# Substitutions in an antibody Fv modeled against an archaeal cobalt chelatase

The target is an archaeal cobalt chelatase, possibly a single domain of the full protein. Its site spans helices, strands and loops, mixing hydrophobic side chains with charges of both signs. Every structure and binding outcome here is a prediction from modeled complexes, and none is measured.

Target sequence: MDPSVVVCSGCCCGRVDRGHPEVPIDHLNEAWEMYQLGEKVDLTISGCLGPCSMHNVSKLITNNKEIWIGELDRQEHYDAIVSWAIEISQSVYDVKIPEILKSQIFTPDSKYLA

Starting Fv: VH: QVQLQESGPGLVEPSGTLSLTCAVSGGSDSGNDRRTWVRQTPGTGLEWIGEIVPEDITIYNPSLKSRVTISVDKSKNQFSLKLSSVIAADTAAYYCARGESPKRRLEYWGQGTLVTVSS VL: DIQMTQSPSSLSASVGDRVSITCRASQNIYKYLNWYQQKPGKAPKLLINAADTLQSGVPSRVSGSGSGTDFTLTISSLQSEDFATYYCQQYYSSPWTFGQGTKVEIK

Numbering is sequential along each chain, with antibody residues marked heavy or light. At the start, the heavy CDR loops lie mainly along target Lys102 to Thr107, while the light chain meets target Asp73, Arg74 and Ser103. Each round is built on and compared with the running best, initially the starting Fv.

## Round 1: heavy N32L/V53W

Heavy N32L/V53W is predicted to be severely damaging and is dropped. Heavy Asn32 originally rests against target Phe106 and Thr107 and hydrogen-bonds to the Thr107 backbone, while heavy Val53 only grazes target Lys102 and Ile105. The variant cannot be placed reliably. Leucine's side chain cannot hydrogen-bond and tryptophan may be too bulky, but their effects are not separable.

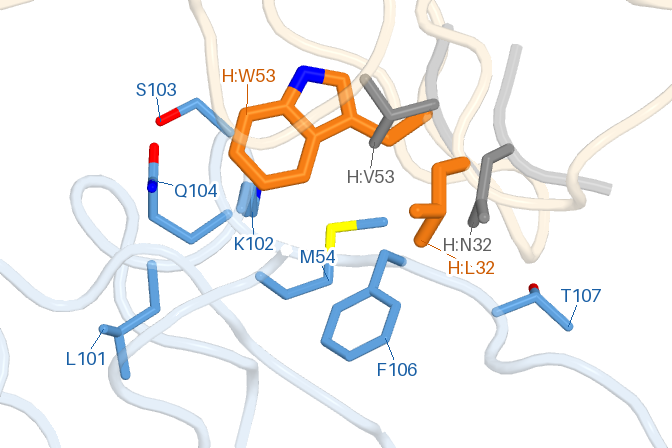
Heavy N32L/V53W overlaid on the earlier pose near target Lys102, Phe106 and Thr107, with old side chains gray, new ones orange and target residues blue. Each close-up shows one of several predicted models, with close polar atoms joined by dashes; the text goes by what most predictions agree on, which may be fewer bonds.

## Round 2: heavy I59Q

Heavy I59Q is predicted to be tolerated, with no gain, so isoleucine stays. In CDR-H2, heavy Ile59 packs against target Lys102 and Ser103. Glutamine keeps the Lys102 contact and hydrogen-bonds to the backbone of target Glu99, while heavy Glu55 loses its packing on target Ile105. The gains and losses seem to cancel.

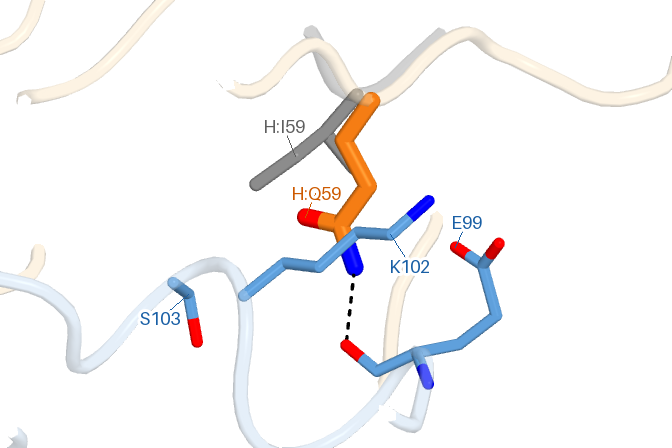
Heavy I59Q beside target Glu99, Lys102 and Ser103.

## Round 3: heavy P102L

For heavy P102L, the computed effect is strongly unfavorable, and proline is retained. Heavy Pro102 in CDR-H3 nestles among target Met54, Gly70, Glu71, Gln104 and Phe106. With leucine, no dependable binding arrangement emerges. Hydrophobicity alone appears insufficient: the compact ring probably fits this spot while also restraining the loop's backbone.

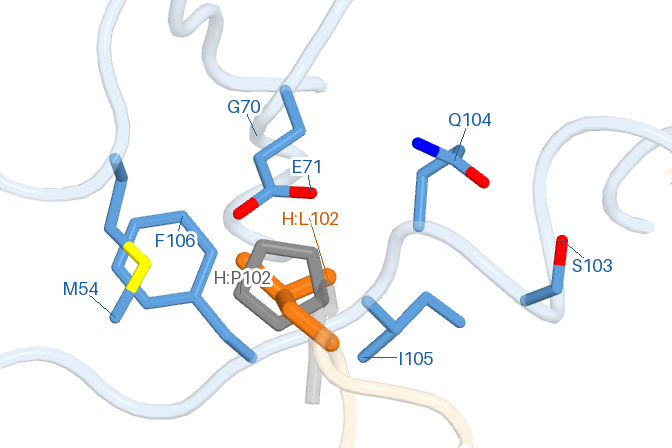
Heavy P102L among target Met54, Gly70, Glu71, Gln104 and Phe106.

## Round 4: heavy V53Q

Heavy V53Q is computed to be highly unfavorable and is discarded. The modeled pose becomes uncertain, which valine's slight contact with target Lys102 and Ile105 does not explain. A small hydrophobic side chain may be needed to support CDR-H2, which would also fit the result with tryptophan in round 1.

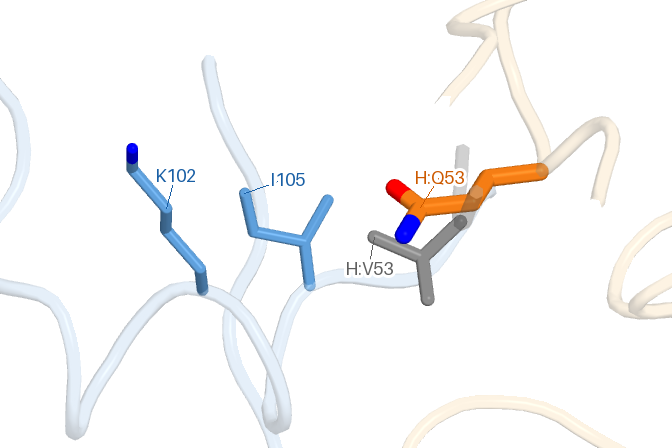
Heavy V53Q near target Lys102 and Ile105.

## Round 5: heavy R104Q

Heavy R104Q is predicted to be advantageous and becomes the running best. Heavy Arg104 in CDR-H3 forms a salt bridge with target Asp73, packs against target Ser103 and hydrogen-bonds to target Gln104, but it also lies close to the positive target Arg74. Glutamine exchanges all of this for a hydrogen bond to Ser103. Relief of repulsion plausibly outweighs the lost salt bridge, so a charge pair is best judged together with its neighbors.

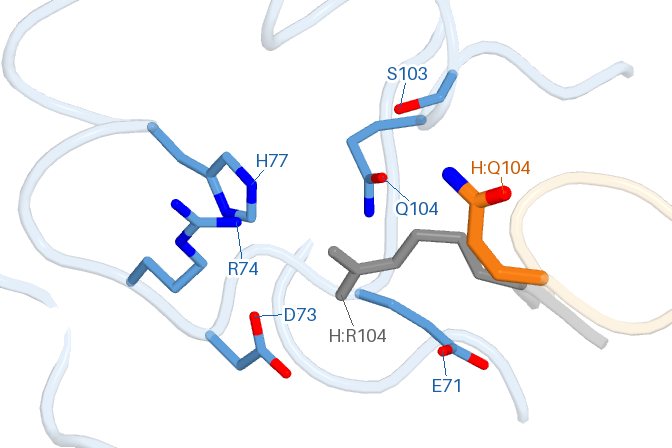
Heavy R104Q with target Asp73, Arg74, Ser103 and Gln104.

## Round 6: heavy Q104H/light D52S

The combination heavy Q104H/light D52S is predicted to be tolerated without improvement, and neither substitution is kept. Heavy His104 hydrogen-bonds to target Gln104, where glutamine reaches target Ser103. Light position 52 in CDR-L2 has no lasting target contact in either form. Histidine is usually uncharged, so the result is consistent with a preference for neutral polar residues near target Arg74.

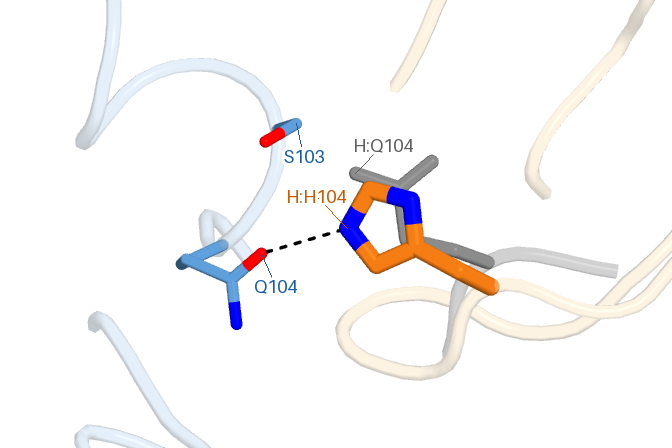
Heavy Q104H beside target Ser103 and Gln104.

## Round 7: light Y92R

Light Y92R is predicted to be very damaging, so tyrosine remains. In CDR-L3, light Tyr92 packs against target Arg74 and hydrogen-bonds to it through both side chain and backbone. Arginine keeps the backbone bond and gains a salt bridge to target Glu76, but loses the other contacts and places a positive charge beside Arg74. Repulsion and the missing aromatic surface probably both contribute.

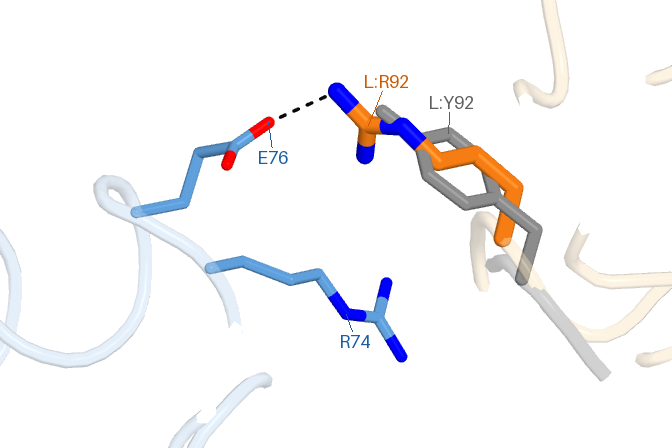
Light Y92R beside target Arg74 and Glu76.

## Round 8: heavy D33Y/light Y30G

Together, heavy D33Y/light Y30G are computed to be favorable, and both join heavy R104Q in the running best. Neither position, in CDR-H1 and CDR-L1 respectively, touches the target consistently before or after. Elsewhere, new packing appears between heavy Pro54 and target Thr107, heavy Glu100 and target Met54, and heavy Ser101 and target Phe106. Hydrogen bonds disappear between the heavy Gly31 backbone and Thr107, and between heavy Gln104 and target Ser103. The benefit may come from loops settling differently, and neither substitution can be credited alone.

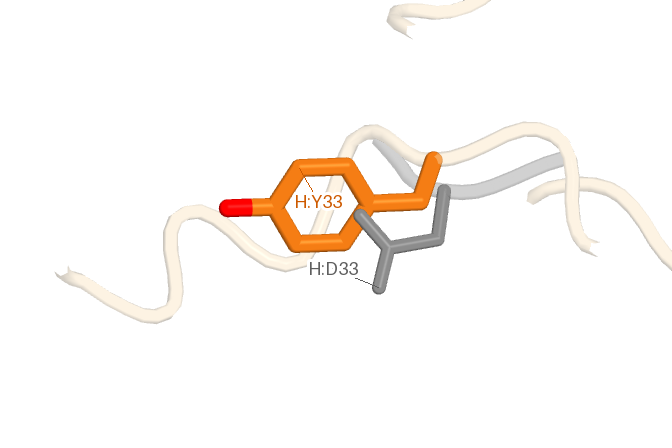
Heavy D33Y, with no target residue near enough to be drawn.

## Round 9: heavy P102E/light Y92S

A strongly unfavorable outcome is computed for heavy P102E/light Y92S, and the pair is dropped. The model finds no trustworthy pose. Glutamate would put a negative charge near target Glu71, where proline packs, and serine removes the ring lying against target Arg74. Both positions are sensitive when changed singly, so either substitution could be responsible.

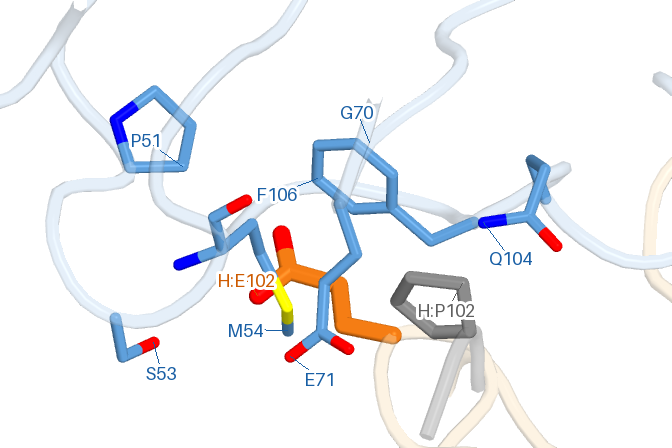
Heavy P102E overlaid on the earlier pose near target Met54, Glu71 and Phe106.

## Round 10: heavy R34S

Heavy R34S is predicted to be damaging and is not adopted. Heavy Arg34 in CDR-H1 hydrogen-bonds to the backbone of target Ser103, whereas serine, probably too short, makes no stable contact. Heavy Lys103 gains packing on target Glu71, but heavy Glu55 loses a salt bridge that it has by now with target Lys65. Packing also lapses between heavy Pro54 and target Thr107 and between heavy Ser101 and target Phe106, suggesting that arginine helps seat the surrounding loops.

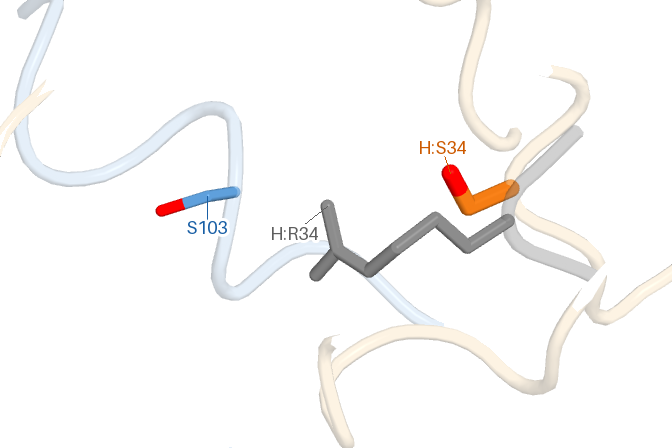
Heavy R34S near target Ser103.

## Round 11: heavy I59L

Heavy I59L is computed to be about neutral, leaving the running best unchanged. Leucine lies against target Lys102 and Ser103 just as isoleucine does. Taken with round 2, this suggests that the position accepts various medium-sized side chains able to rest against the lysine.

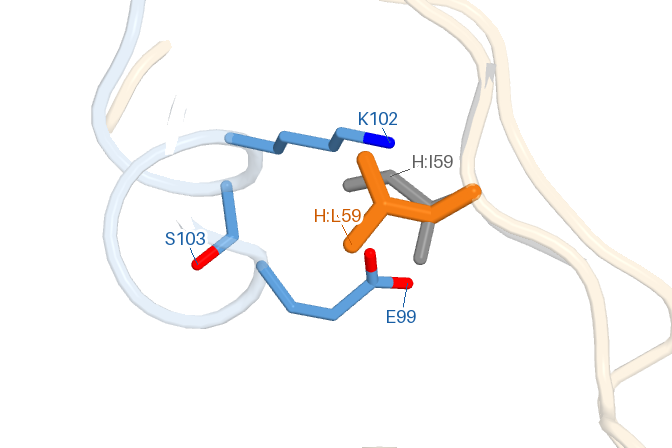
Heavy I59L beside target Glu99, Lys102 and Ser103.

## Round 12: heavy S101T/light Y92W

Heavy S101T/light Y92W is predicted to be severely damaging and is set aside. Heavy Thr101 preserves serine's hydrogen bond to the target Ile105 backbone but loses the packing on target Phe106. Light Trp92 retains the packing and backbone bond with target Arg74, yet lacks tyrosine's side-chain hydrogen bond. Heavy Glu100 also leaves target Met54, and heavy Lys103 loses a hydrogen bond to the target Ser53 backbone. Both substitutions add bulk and may disturb a close fit, though their shares are unknown.

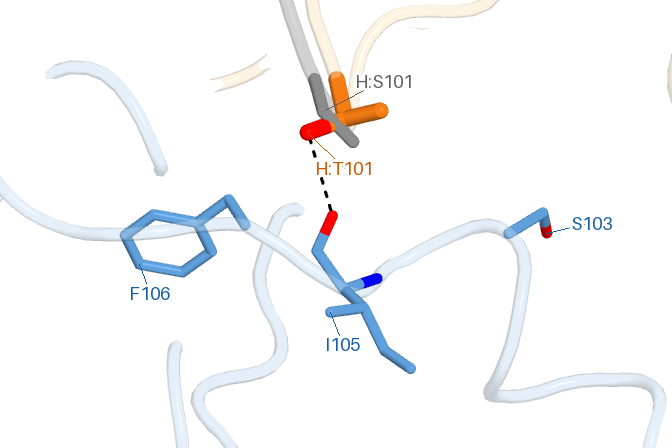
Heavy S101T beside target Ser103, Ile105 and Phe106.

## Round 13: heavy P54W/E100I

With heavy P54W/E100I, the computed result is very unfavorable, and neither is carried forward. Heavy Pro54 in CDR-H2 covers target Ile105, Phe106 and Thr107, whereas tryptophan rests against target Lys65 instead. Heavy Ile100 loses glutamate's contact with target Met54. The heavy Glu55 salt bridge, heavy Ser101 packing and heavy Lys103 hydrogen bond also go. New contacts from heavy Arg34, Val53 and Thr58 to target Ser103, Ile105 and Lys102, respectively, apparently cannot compensate. The large ring may displace CDR-H2, but its effect is not isolated.

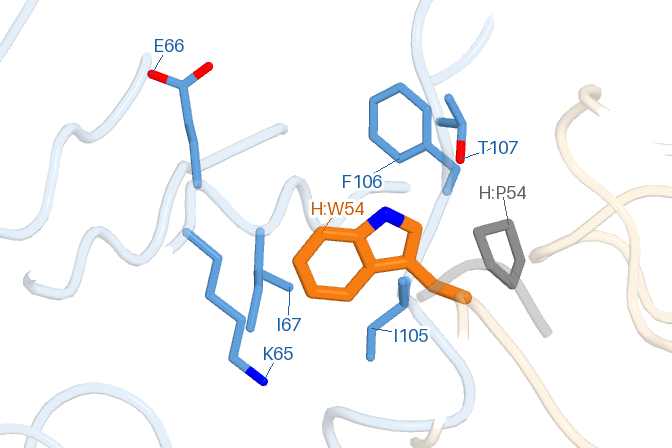
Heavy P54W near target Lys65, Ile105, Phe106 and Thr107.

## Round 14: heavy G31S

Heavy G31S is predicted to be tolerated but brings no advantage, so glycine stays. Either residue at this CDR-H1 position merely brushes target Thr107. Heavy Pro54 loses its packing on Thr107 with little consequence, suggesting that this contact is dispensable.

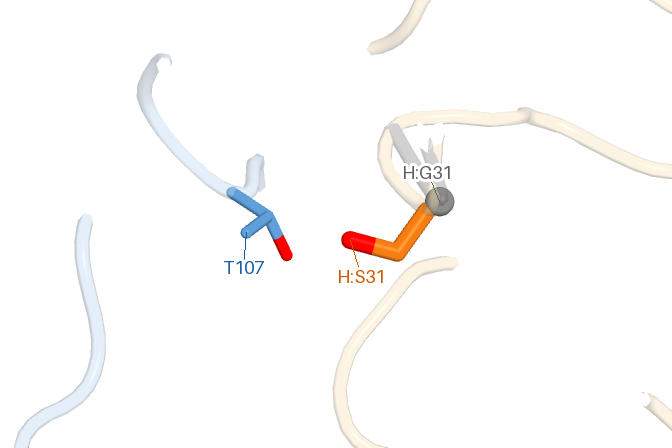
Heavy G31S near target Thr107.

## Round 15: heavy I57G

Heavy I57G is computed to be unfavorable, and isoleucine is retained. In CDR-H2, heavy Ile57 packs against target Lys102 and Ile105, and glycine gives up both contacts. Heavy Glu55 gains packing on Ile105 and the heavy Thr58 backbone hydrogen-bonds to Lys102. These adjustments seem unable to replace a hydrophobic side chain, and glycine may also loosen the loop.

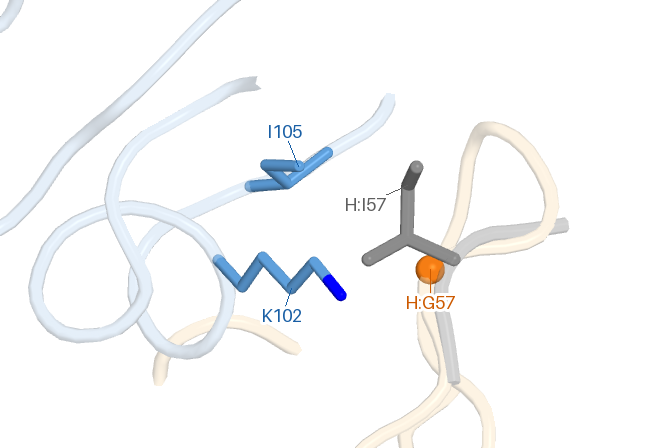
Heavy I57G beside target Lys102 and Ile105.

## Round 16: heavy P54S/E55D

Heavy P54S/E55D is predicted to be highly damaging and is discarded. Heavy Ser54 only skims target Ile105 and Thr107, in place of proline's broader packing. Heavy Glu55 lies against target Lys65 and Ile67 and forms a salt bridge with the lysine, while aspartate holds neither contact. Aspartate keeps the charge but probably lacks the reach, although the cost cannot be divided between the substitutions.

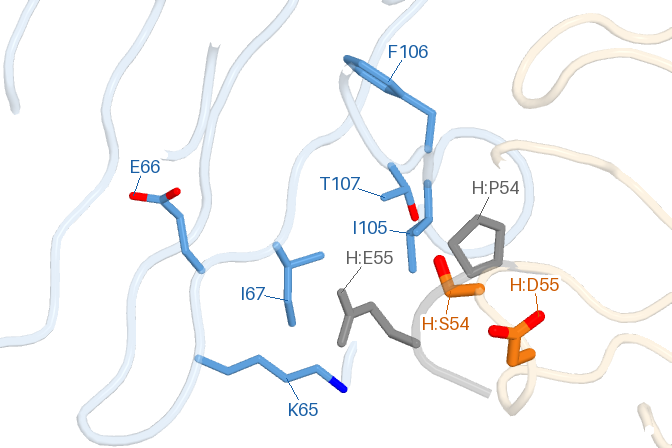
Heavy P54S/E55D near target Lys65, Ile67, Ile105, Phe106 and Thr107.

## The overall best design

The best design comes from round 8 and carries heavy D33Y/R104Q and light Y30G. It is computed to be far more favorable than the starting Fv, and its interface is modeled with confidence.

Final Fv: VH: QVQLQESGPGLVEPSGTLSLTCAVSGGSDSGNYRRTWVRQTPGTGLEWIGEIVPEDITIYNPSLKSRVTISVDKSKNQFSLKLSSVIAADTAAYYCARGESPKQRLEYWGQGTLVTVSS VL: DIQMTQSPSSLSASVGDRVSITCRASQNIGKYLNWYQQKPGKAPKLLINAADTLQSGVPSRVSGSGSGTDFTLTISSLQSEDFATYYCQQYYSSPWTFGQGTKVEIK

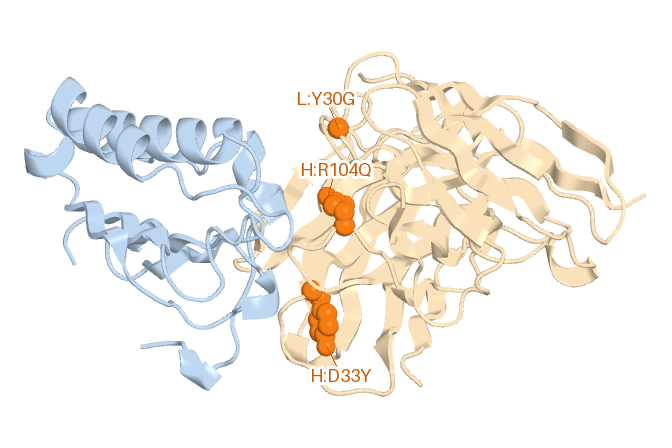
The whole final complex, with the target pale blue, the binder pale orange and side chains that differ from the start as orange spheres.

## What this target wants from a binder

The predictions favor compact side chains against the target's hydrophobic surface. Heavy Pro102 fits among target Met54, Gly70 and Phe106, and heavy Ile57 covers target Lys102 and Ile105. Heavy Val53 is preferred despite its slight contact. Heavy Pro54 packs along target Ile105 to Thr107, though it is tested only in paired substitutions.

Around this packing, the models favor polar groups that reach the target backbone: heavy Arg34 to target Ser103 and, with less direct evidence, heavy Ser101 to target Ile105 and heavy Asn32 to target Thr107. The best design also pairs heavy Glu55 with target Lys65 and heavy Lys103 with target Glu71.

Near target Arg74, the predictions favor tyrosine at light 92 and a neutral polar residue at heavy 104. Light Tyr32 and Trp96, both untested, add contacts with target Asp73 and Arg74 and with target Ser103, respectively. Heavy 31 and 59 allow some variation, and loop positions outside the contact surface can still matter.

The predictions argue against positive charge beside target Arg74, even when it brings a salt bridge, against enlarging heavy Val53 or Pro102, and against shortening heavy Arg34 or Ile57.